Side-chain substitutions in a minibinder against a NADAR domain

Our target was a NADAR domain-containing protein. The site was made mostly of loops, with a short stretch of helix, and it mixed arginines with hydrophobic side chains.

The target sequence: MSETINFYNLDKPYGYFSNFARYPIDINGKTWATSEHYFQAQKFPETPHEEEIRQAKSPRQAADMGRDRSRPLRPDWEAVKDDVMREALYAKFTQHPDLKEKLLATDDAVLVEHTRNDSYWGDGGDGSGRNMLGKLLMELRDRIRNEVAGTE

The starting minibinder, 67 residues long: QFTPLELKQIKEYEDYMLEDMPQEVKKEFARRWKKAPPAKDLETAKKVQKKLANEALDEWYDRYYDR

Modelled complex:
Amino acid sequence: MSETINFYNLDKPYGYFSNFARYPIDINGKTWATSEHYFQAQKFPETPHEEEIRQAKSPRQAADMGRDRSRPLRPDWEAVKDDVMREALYAKFTQHPDLKEKLLATDDAVLVEHTRNDSYWGDGGDGSGRNMLGKLLMELRDRIRNEVAGTE
Amino acid sequence: QFTPLELKQIKEYEDYMLEDMPQEVKKEFARRWKKAPPAKDLETAKKVQKKLANEALDEWYDRYYDR
Repeated sequence: MSETINFYNLDKPYGYFSNFARYPIDINGKTWATSEHYFQAQKFPETPHEEEIRQAKSPRQAADMGRDRSRPLRPDWEAVKDDVMREALYAKFTQHPDLKEKLLATDDAVLVEHTRNDSYWGDGGDGSGRNMLGKLLMELRDRIRNEVAGTE
Repeated sequence: QFTPLELKQIKEYEDYMLEDMPQEVKKEFARRWKKAPPAKDLETAKKVQKKLANEALDEWYDRYYDR
């Protein structure tokens, strides 16, 4: 078992950990094409922008729309973004049994979103980043493990 | 015509933008960028690169998950 699993590219091993991977999720009575669509749309809750992002044809387009500062970012975004990501990841890994199994199969490996393009969610490419996506995935792994143990 | 510094900046933007994209997307970007009309300035060149990369990525994404 490796001590660290780096992930980012969709077509490489562990690509399914990326928010861009196409694993639709159901949240609040709506279907979201990827966890990225849901995450970016929650920047503009209860506005036309939320639905516009939900309808984006790709997670790249959803991400571009979410970073567009001409759109009215919710004022509390920085306070809620980790919980929004937790919600998206929980839905993704519990609504897709194959992903649940893949996450649990990583045992206690350190999960790292390895990219120079993000120092908050990823490791910044050189390990200087916060790796919050990896941290939340490991937190979710523990949560799911406990839930499985409690019901079976 | 771009100066050597501007050519370096265009390449640096290209590398940044493509770093985490699938290899097939990088190849398709290179093909489209080679055929693109010369841009008049650095900002326009970066916009064209972003457009070409995004188009190649979206097309790859659909093929990767639909087939």

The binder's third helix lay against target L10, D11, R22 and R60, while a binder loop reached target Y8, T115 and R116. All the structures and binding effects here came from computation, and none was measured in an experiment. Each mutant was made from the best binder so far, the baseline, and compared with it.

1. We begin with Y16S, in the binder's first helix, where the tyrosine only grazed target N117. The predicted effect was strongly negative, and the mutant could not be placed reliably on the target. So light a contact hardly explains that; perhaps the ring supported the binder's own fold.

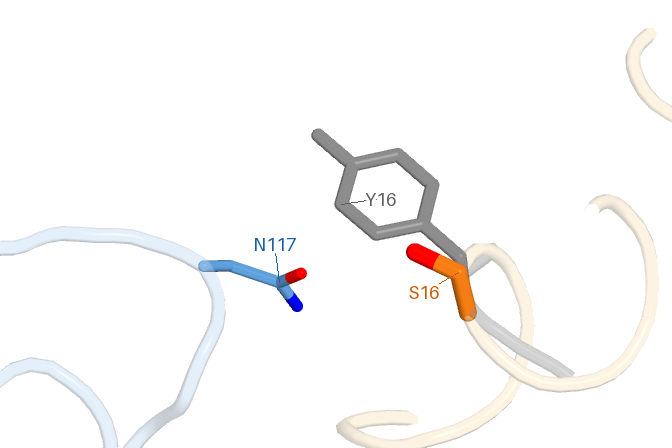
Y16S overlaid on the baseline pose near target N117, with the old side chain gray, the new one orange and the target's residues blue. Throughout, dashed lines are the polar contacts of just the one model drawn; the text follows the consensus of the predictions, so the two can differ.

2. Y64W/Y65I/D66R changed the end of the third helix. Binder Y64 had hydrogen-bonded to the backbone of target L10 and rested on D11. Binder Y65 lay against target A21 and R22, its backbone bonding to that arginine, with which binder D66 formed a salt bridge. The mutant scored far below the baseline, with no dependable pose. Charge repulsion may have contributed, but the substitutions could not be judged separately.

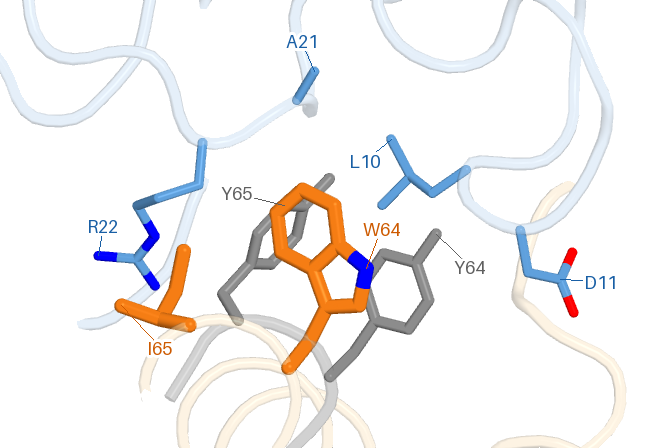
Y64W and Y65I with target L10, D11, A21 and R22.

3. L57R replaced a third-helix leucine that leaned against target R60. The modelled interaction got much weaker, and no clear binding arrangement emerged. Presumably a positive charge was poorly tolerated beside the target's arginine.

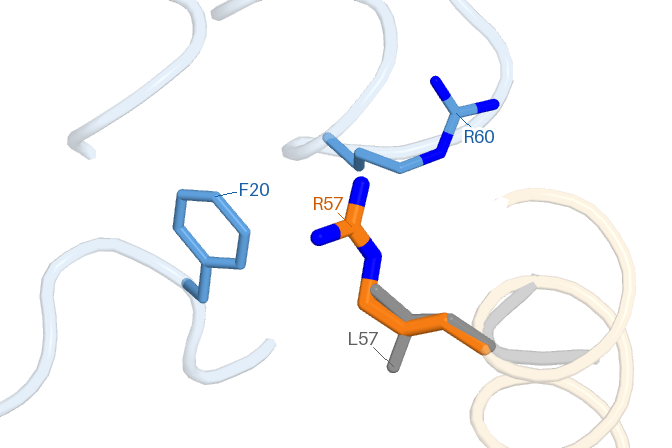
L57R overlaid on the baseline pose, beside target F20 and R60.

4. Y16R/Y65R/D66T altered the tyrosine near target N117, the tyrosine on target A21 and R22, and the aspartate paired with R22. This was expected to be a far weaker binder, and its placement was uncertain. Removing an acid while adding a base near target R22 was one plausible cause among several.

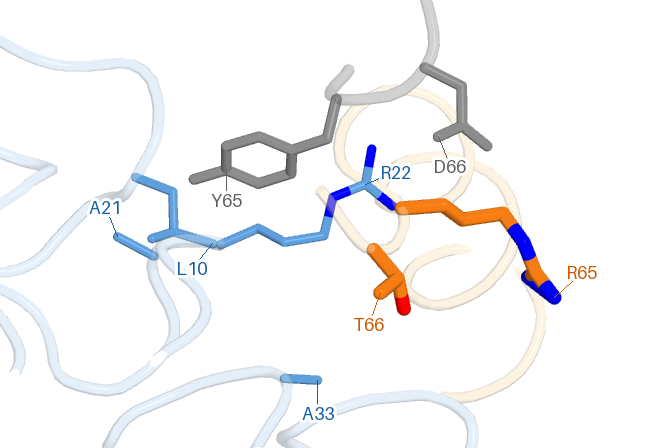
Y65R and D66T on the baseline pose, with target L10, A21, R22 and A33.

5. Y65F removed only the hydroxyl from the ring lying against target A21 and R22. It scored below the baseline. With no trustworthy pose to inspect, we can only infer that the hydroxyl added something the bare ring could not supply.

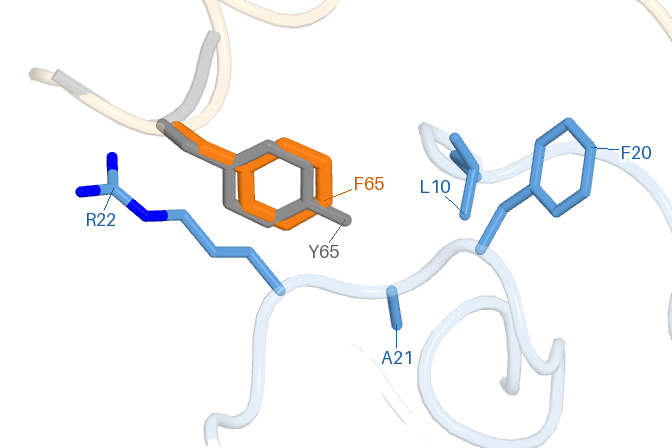
Y65F among target L10, F20, A21 and R22.

6. Next door, Y64K put lysine in place of the tyrosine that bonded to the backbone of target L10 and covered D11. The substitution was expected to hurt badly, and it left the complex poorly defined. A lysine near an aspartate might look attractive, but it apparently could not replace the ring and its hydrogen bond.

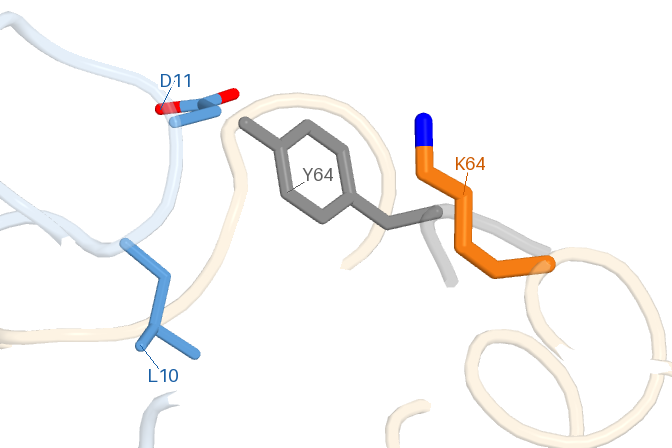
Y64K beside target L10 and D11.

7. Y65D offered an acid where the tyrosine had met target A21 and R22. The predicted effect was large and negative, with no convincing pose. The chance of a salt bridge to the arginine seemed a poor trade for a broad aromatic surface.

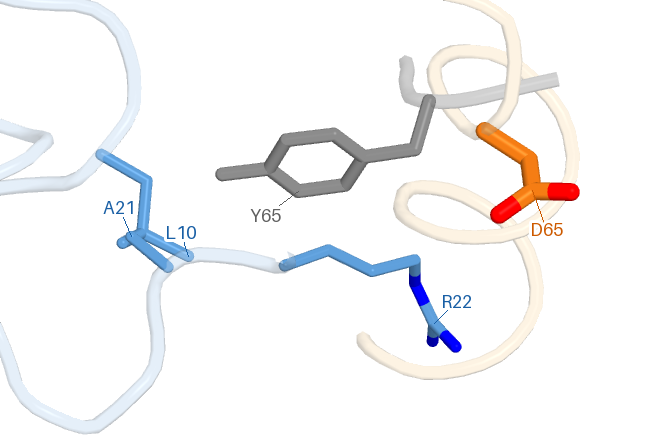
Y65D with target L10, A21 and R22.

8. Over in the binder's loop, E19R reversed the charge of a glutamate that lay along target R116 and formed a salt bridge with it. The modelled interaction got weaker. The new arginine touched target N117 but sat close to target R60 and R67, and binder D58 lost its salt bridge to R60. Exchanging attraction for repulsion probably accounted for the decline.

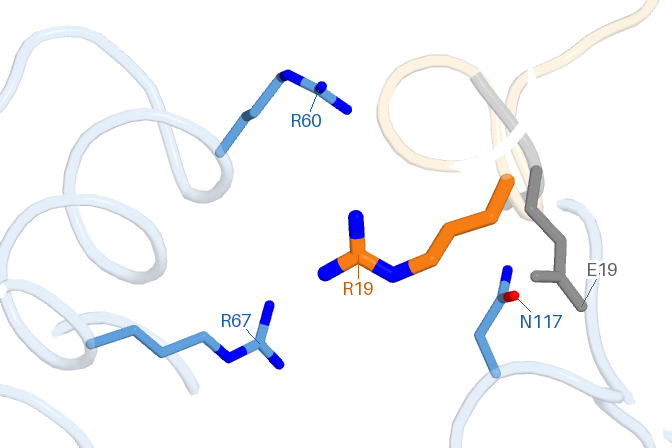
E19R with target R60, R67 and N117, the old binder overlaid on the new pose.

9. Y61V shortened a third-helix residue that nestled against target L10, R22 and P59 and hydrogen-bonded to the backbone of F20. The mutant scored far below the baseline and had no reliable placement. Valine was probably too small to span those residues, and it had no hydroxyl to offer the backbone.

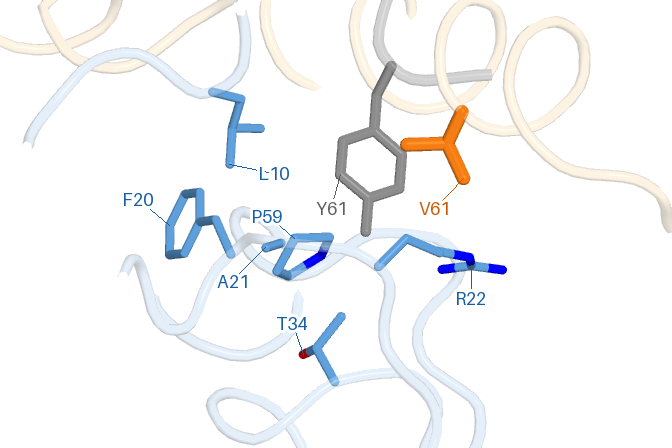
Y61V amid target L10, F20, A21, R22, T34 and P59.

10. D62S removed a third-helix acid that only brushed target R22. The predicted effect was strongly negative, and the binding geometry was unresolved. Direct contacts did not explain this, although the charge may have mattered at longer range.

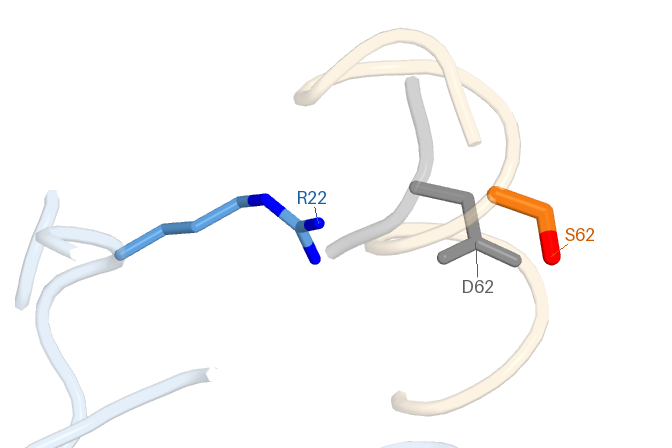
D62S near target R22.

11. Back in the loop, D20K replaced an aspartate that rested on target Y8 and hydrogen-bonded to T115. The result was expected to be a much weaker binder, with no credible pose. A long, positive side chain may have been unwelcome so near target R116.

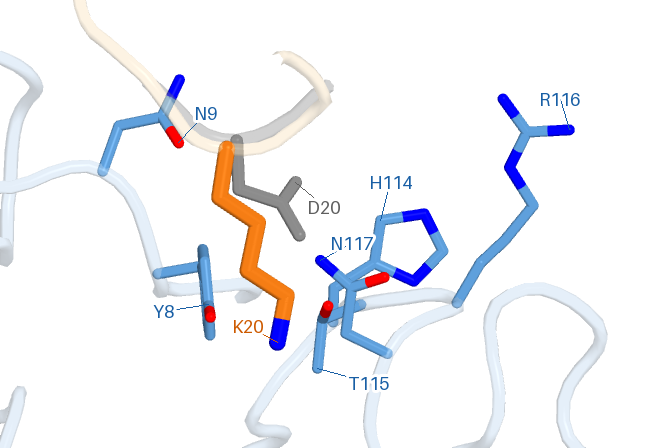
D20K on the baseline pose, with target Y8, N9, H114, T115, R116 and N117.

12. L57F put an aromatic ring where leucine had leaned on target R60. The modelled interaction got much stronger, and this mutant became the baseline. Phenylalanine kept that contact and also reached target L10 and F20. Elsewhere, the backbone of binder M17 gained a hydrogen bond to target R60, and binder N54 bonded to target R60 and D64, although binder D58 lost its salt bridge. The ring likely filled a hydrophobic space that leucine underfilled and arginine did not suit.

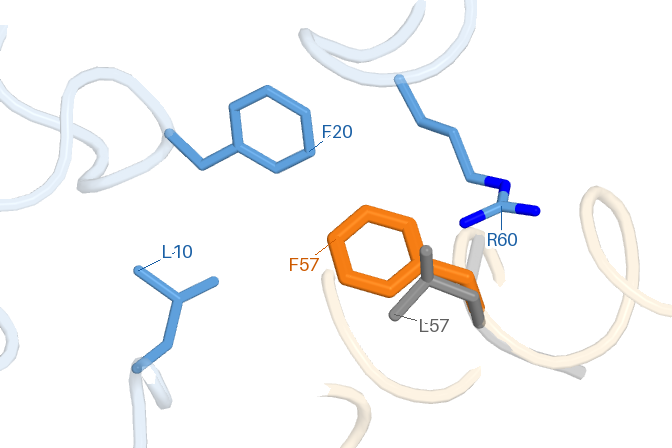
L57F with target L10, F20 and R60.

13. M17W/P22Y/Y64F changed the first-helix methionine whose backbone bonded to target R60, a loop proline on target D11, and the tyrosine that met D11 and the backbone of target L10. Together they were expected to hurt greatly, and the binder's position became uncertain. Phenylalanine lacked the hydroxyl for that backbone bond, but either bulky newcomer could also have been responsible.

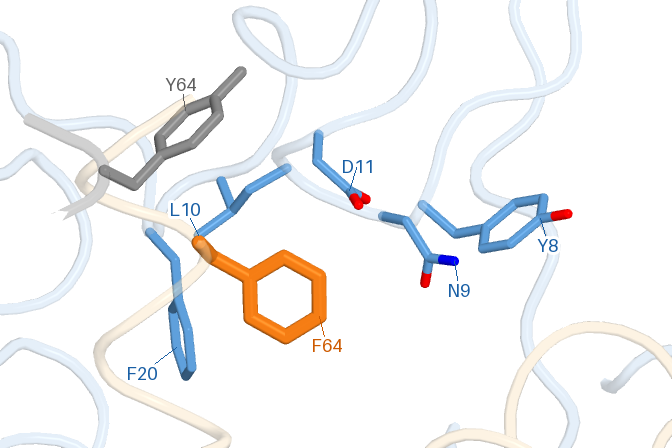
Y64F on the baseline pose, with target Y8, N9, L10, D11 and F20.

14. M17E/E19Y/M21Q replaced that same methionine, the glutamate that paired with target R116 and touched N117, and a loop methionine skimming target N9 and R60. The predicted effect was about neutral, so the baseline stayed. Binder E17 kept the backbone bond and added a salt bridge to target R60, while Y19 lay across target T115, R116 and N117 without the glutamate's salt bridge or hydrogen bond. Binder Q21 remained peripheral. Gains and losses may have cancelled.

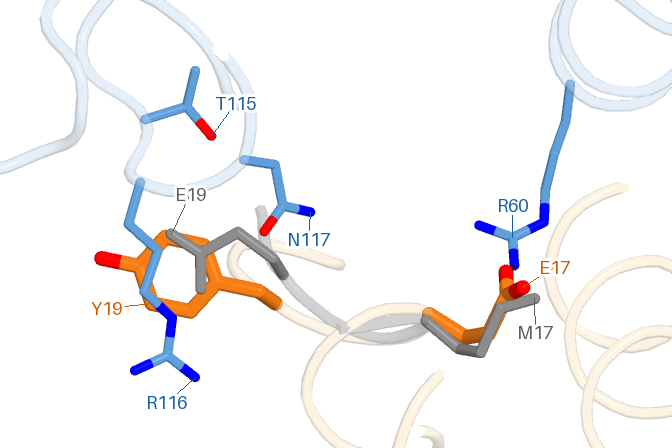
M17E and E19Y with target R60, T115, R116 and N117.

15. D20S put serine in place of the loop aspartate that touched target Y8 and bonded to T115. It scored above the baseline and was carried forward. Serine stayed against target Y8, yet the T115 bond disappeared, as did the bond from binder Y64 to target L10. The contacts therefore did not explain the gain. Perhaps a small, neutral residue was easier to tuck in here than either aspartate or lysine.

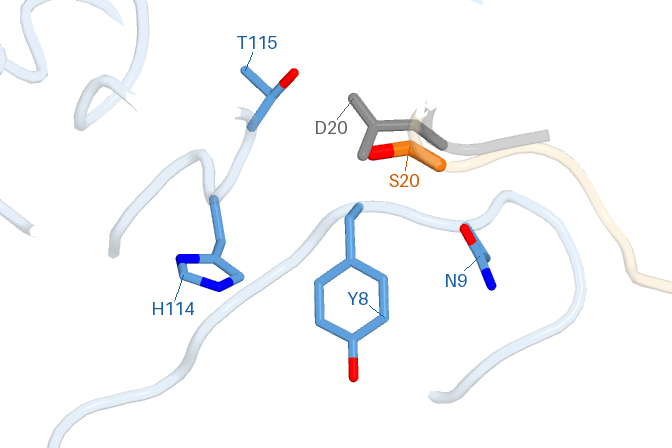
D20S beside target Y8, N9, H114 and T115.

16. K50R/A53L/Y61E ran along the third helix, where the lysine touched target D64, the alanine grazed target R60, and the tyrosine engaged target L10, F20, R22 and P59. The modelled interaction got far weaker, with no well-defined complex. Recalling Y61V, we might suspect the missing ring, though the other substitutions were not tested alone.

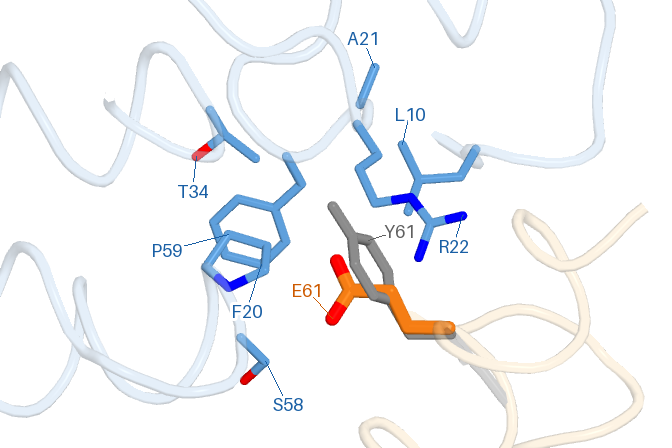
Y61E on the baseline pose, with target L10, F20, A21, R22, T34, S58 and P59.

17. Y65I, now by itself, replaced the tyrosine that lay on target A21 and R22 and shared hydrogen bonds with the latter. It scored far below the baseline. Isoleucine kept only the packing against that arginine. The backbone of binder Y61 gained a bond to target R22, but binder D66 lost its salt bridge and Y64 left target D11. The tyrosine seemed to hold this whole end of the helix in place.

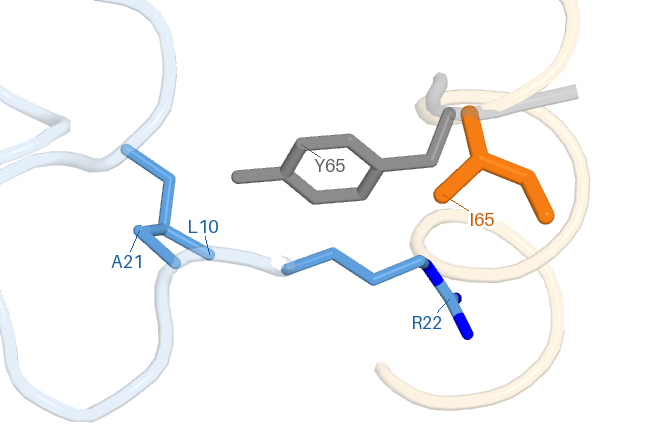
Y65I with target L10, A21 and R22.

18. M17L/Y61E/D66R changed the methionine bonded through its backbone to target R60, the tyrosine among target L10, F20, R22 and P59, and the aspartate paired with R22. The predicted effect was strongly negative. Binder L17 kept the backbone bond, E61 formed a salt bridge with target R22, and binder R66 found no lasting partner. Binder M21 and F57 picked up contacts, but Y65 lost its packing on target A21 and its backbone bond to R22. The new salt bridge apparently could not repay these losses.

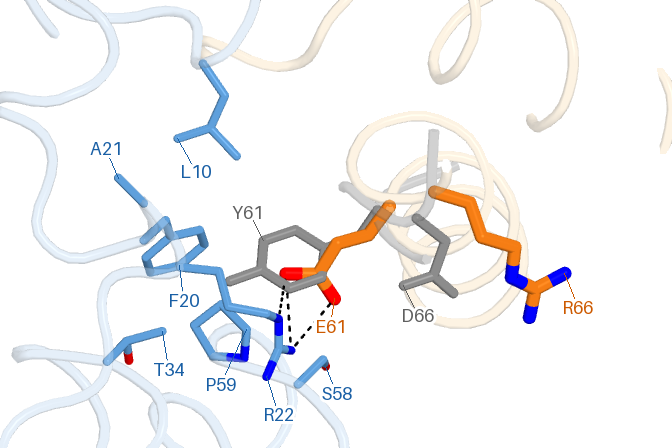
Y61E and D66R with target L10, F20, A21, R22, T34, S58 and P59.

19. M21L/N54T/R67Q replaced the loop methionine skimming target N9 and R60, the third-helix asparagine bonded to target R60 and D64, and the binder's terminal arginine, which had no stable target contact. The combination was expected to help, and it became the baseline. Binder T54 gave up the bond to target D64 but both bonded to and pressed against R60. Binder L21 remained peripheral and Q67 stayed free. Closer packing by threonine might explain the gain, but no mutant isolated it.

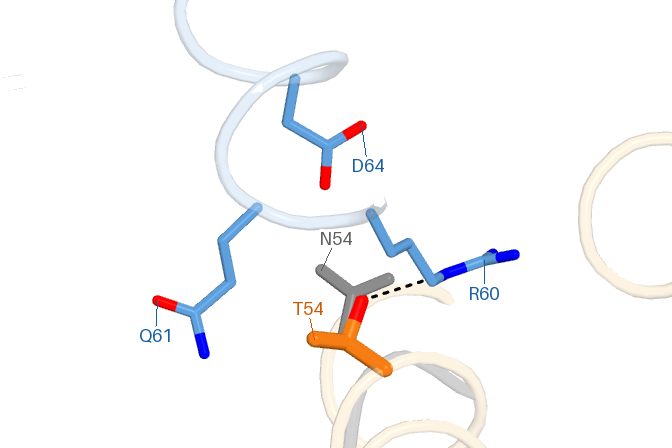
N54T with target R60, Q61 and D64.

That mutant was the best design overall. It carried D20S/M21L/N54T/L57F/R67Q, had a confidently modelled interface, and was expected to be a far stronger binder than the start.

Its sequence: QFTPLELKQIKEYEDYMLESLPQEVKKEFARRWKKAPPAKDLETAKKVQKKLATEAFDEWYDRYYDQ

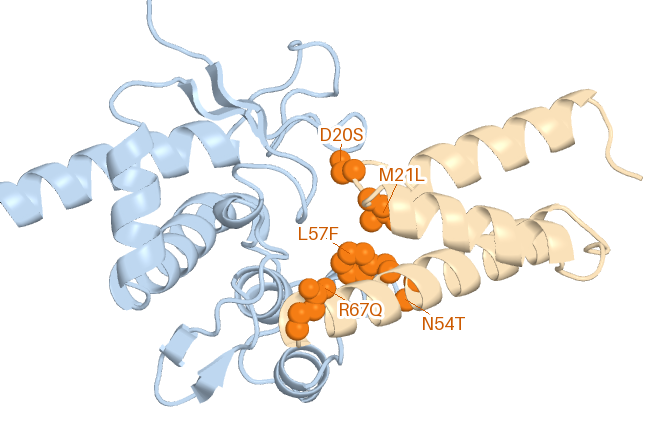
The final complex, with the target pale blue, the binder pale orange and side chains that differ from the start as orange spheres.

So what did this target want from a binder? The predictions favored an aromatic face on the third helix. Phenylalanine at 57 joined target L10, F20 and R60, while tyrosines at 61, 64 and 65 combined packing with hydrogen bonds along the target loops around L10 and R22. Every mutant that replaced one of those tyrosines scored lower, even the conservative Y65F.

Around that face, the predictions favored keeping aspartate at binder position 62, and probably at 66, near target R22, although 66 was never changed alone. Threonine at 54 suited target R60, with the same caution. In the binder's loop, they favored a small, neutral serine at 20 and a glutamate at 19 facing target R116, with tyrosine tolerated there in one combination. They argued against adding positive charge at 19, 20, 57 or 64, and against giving up a well-seated ring for the promise of a salt bridge.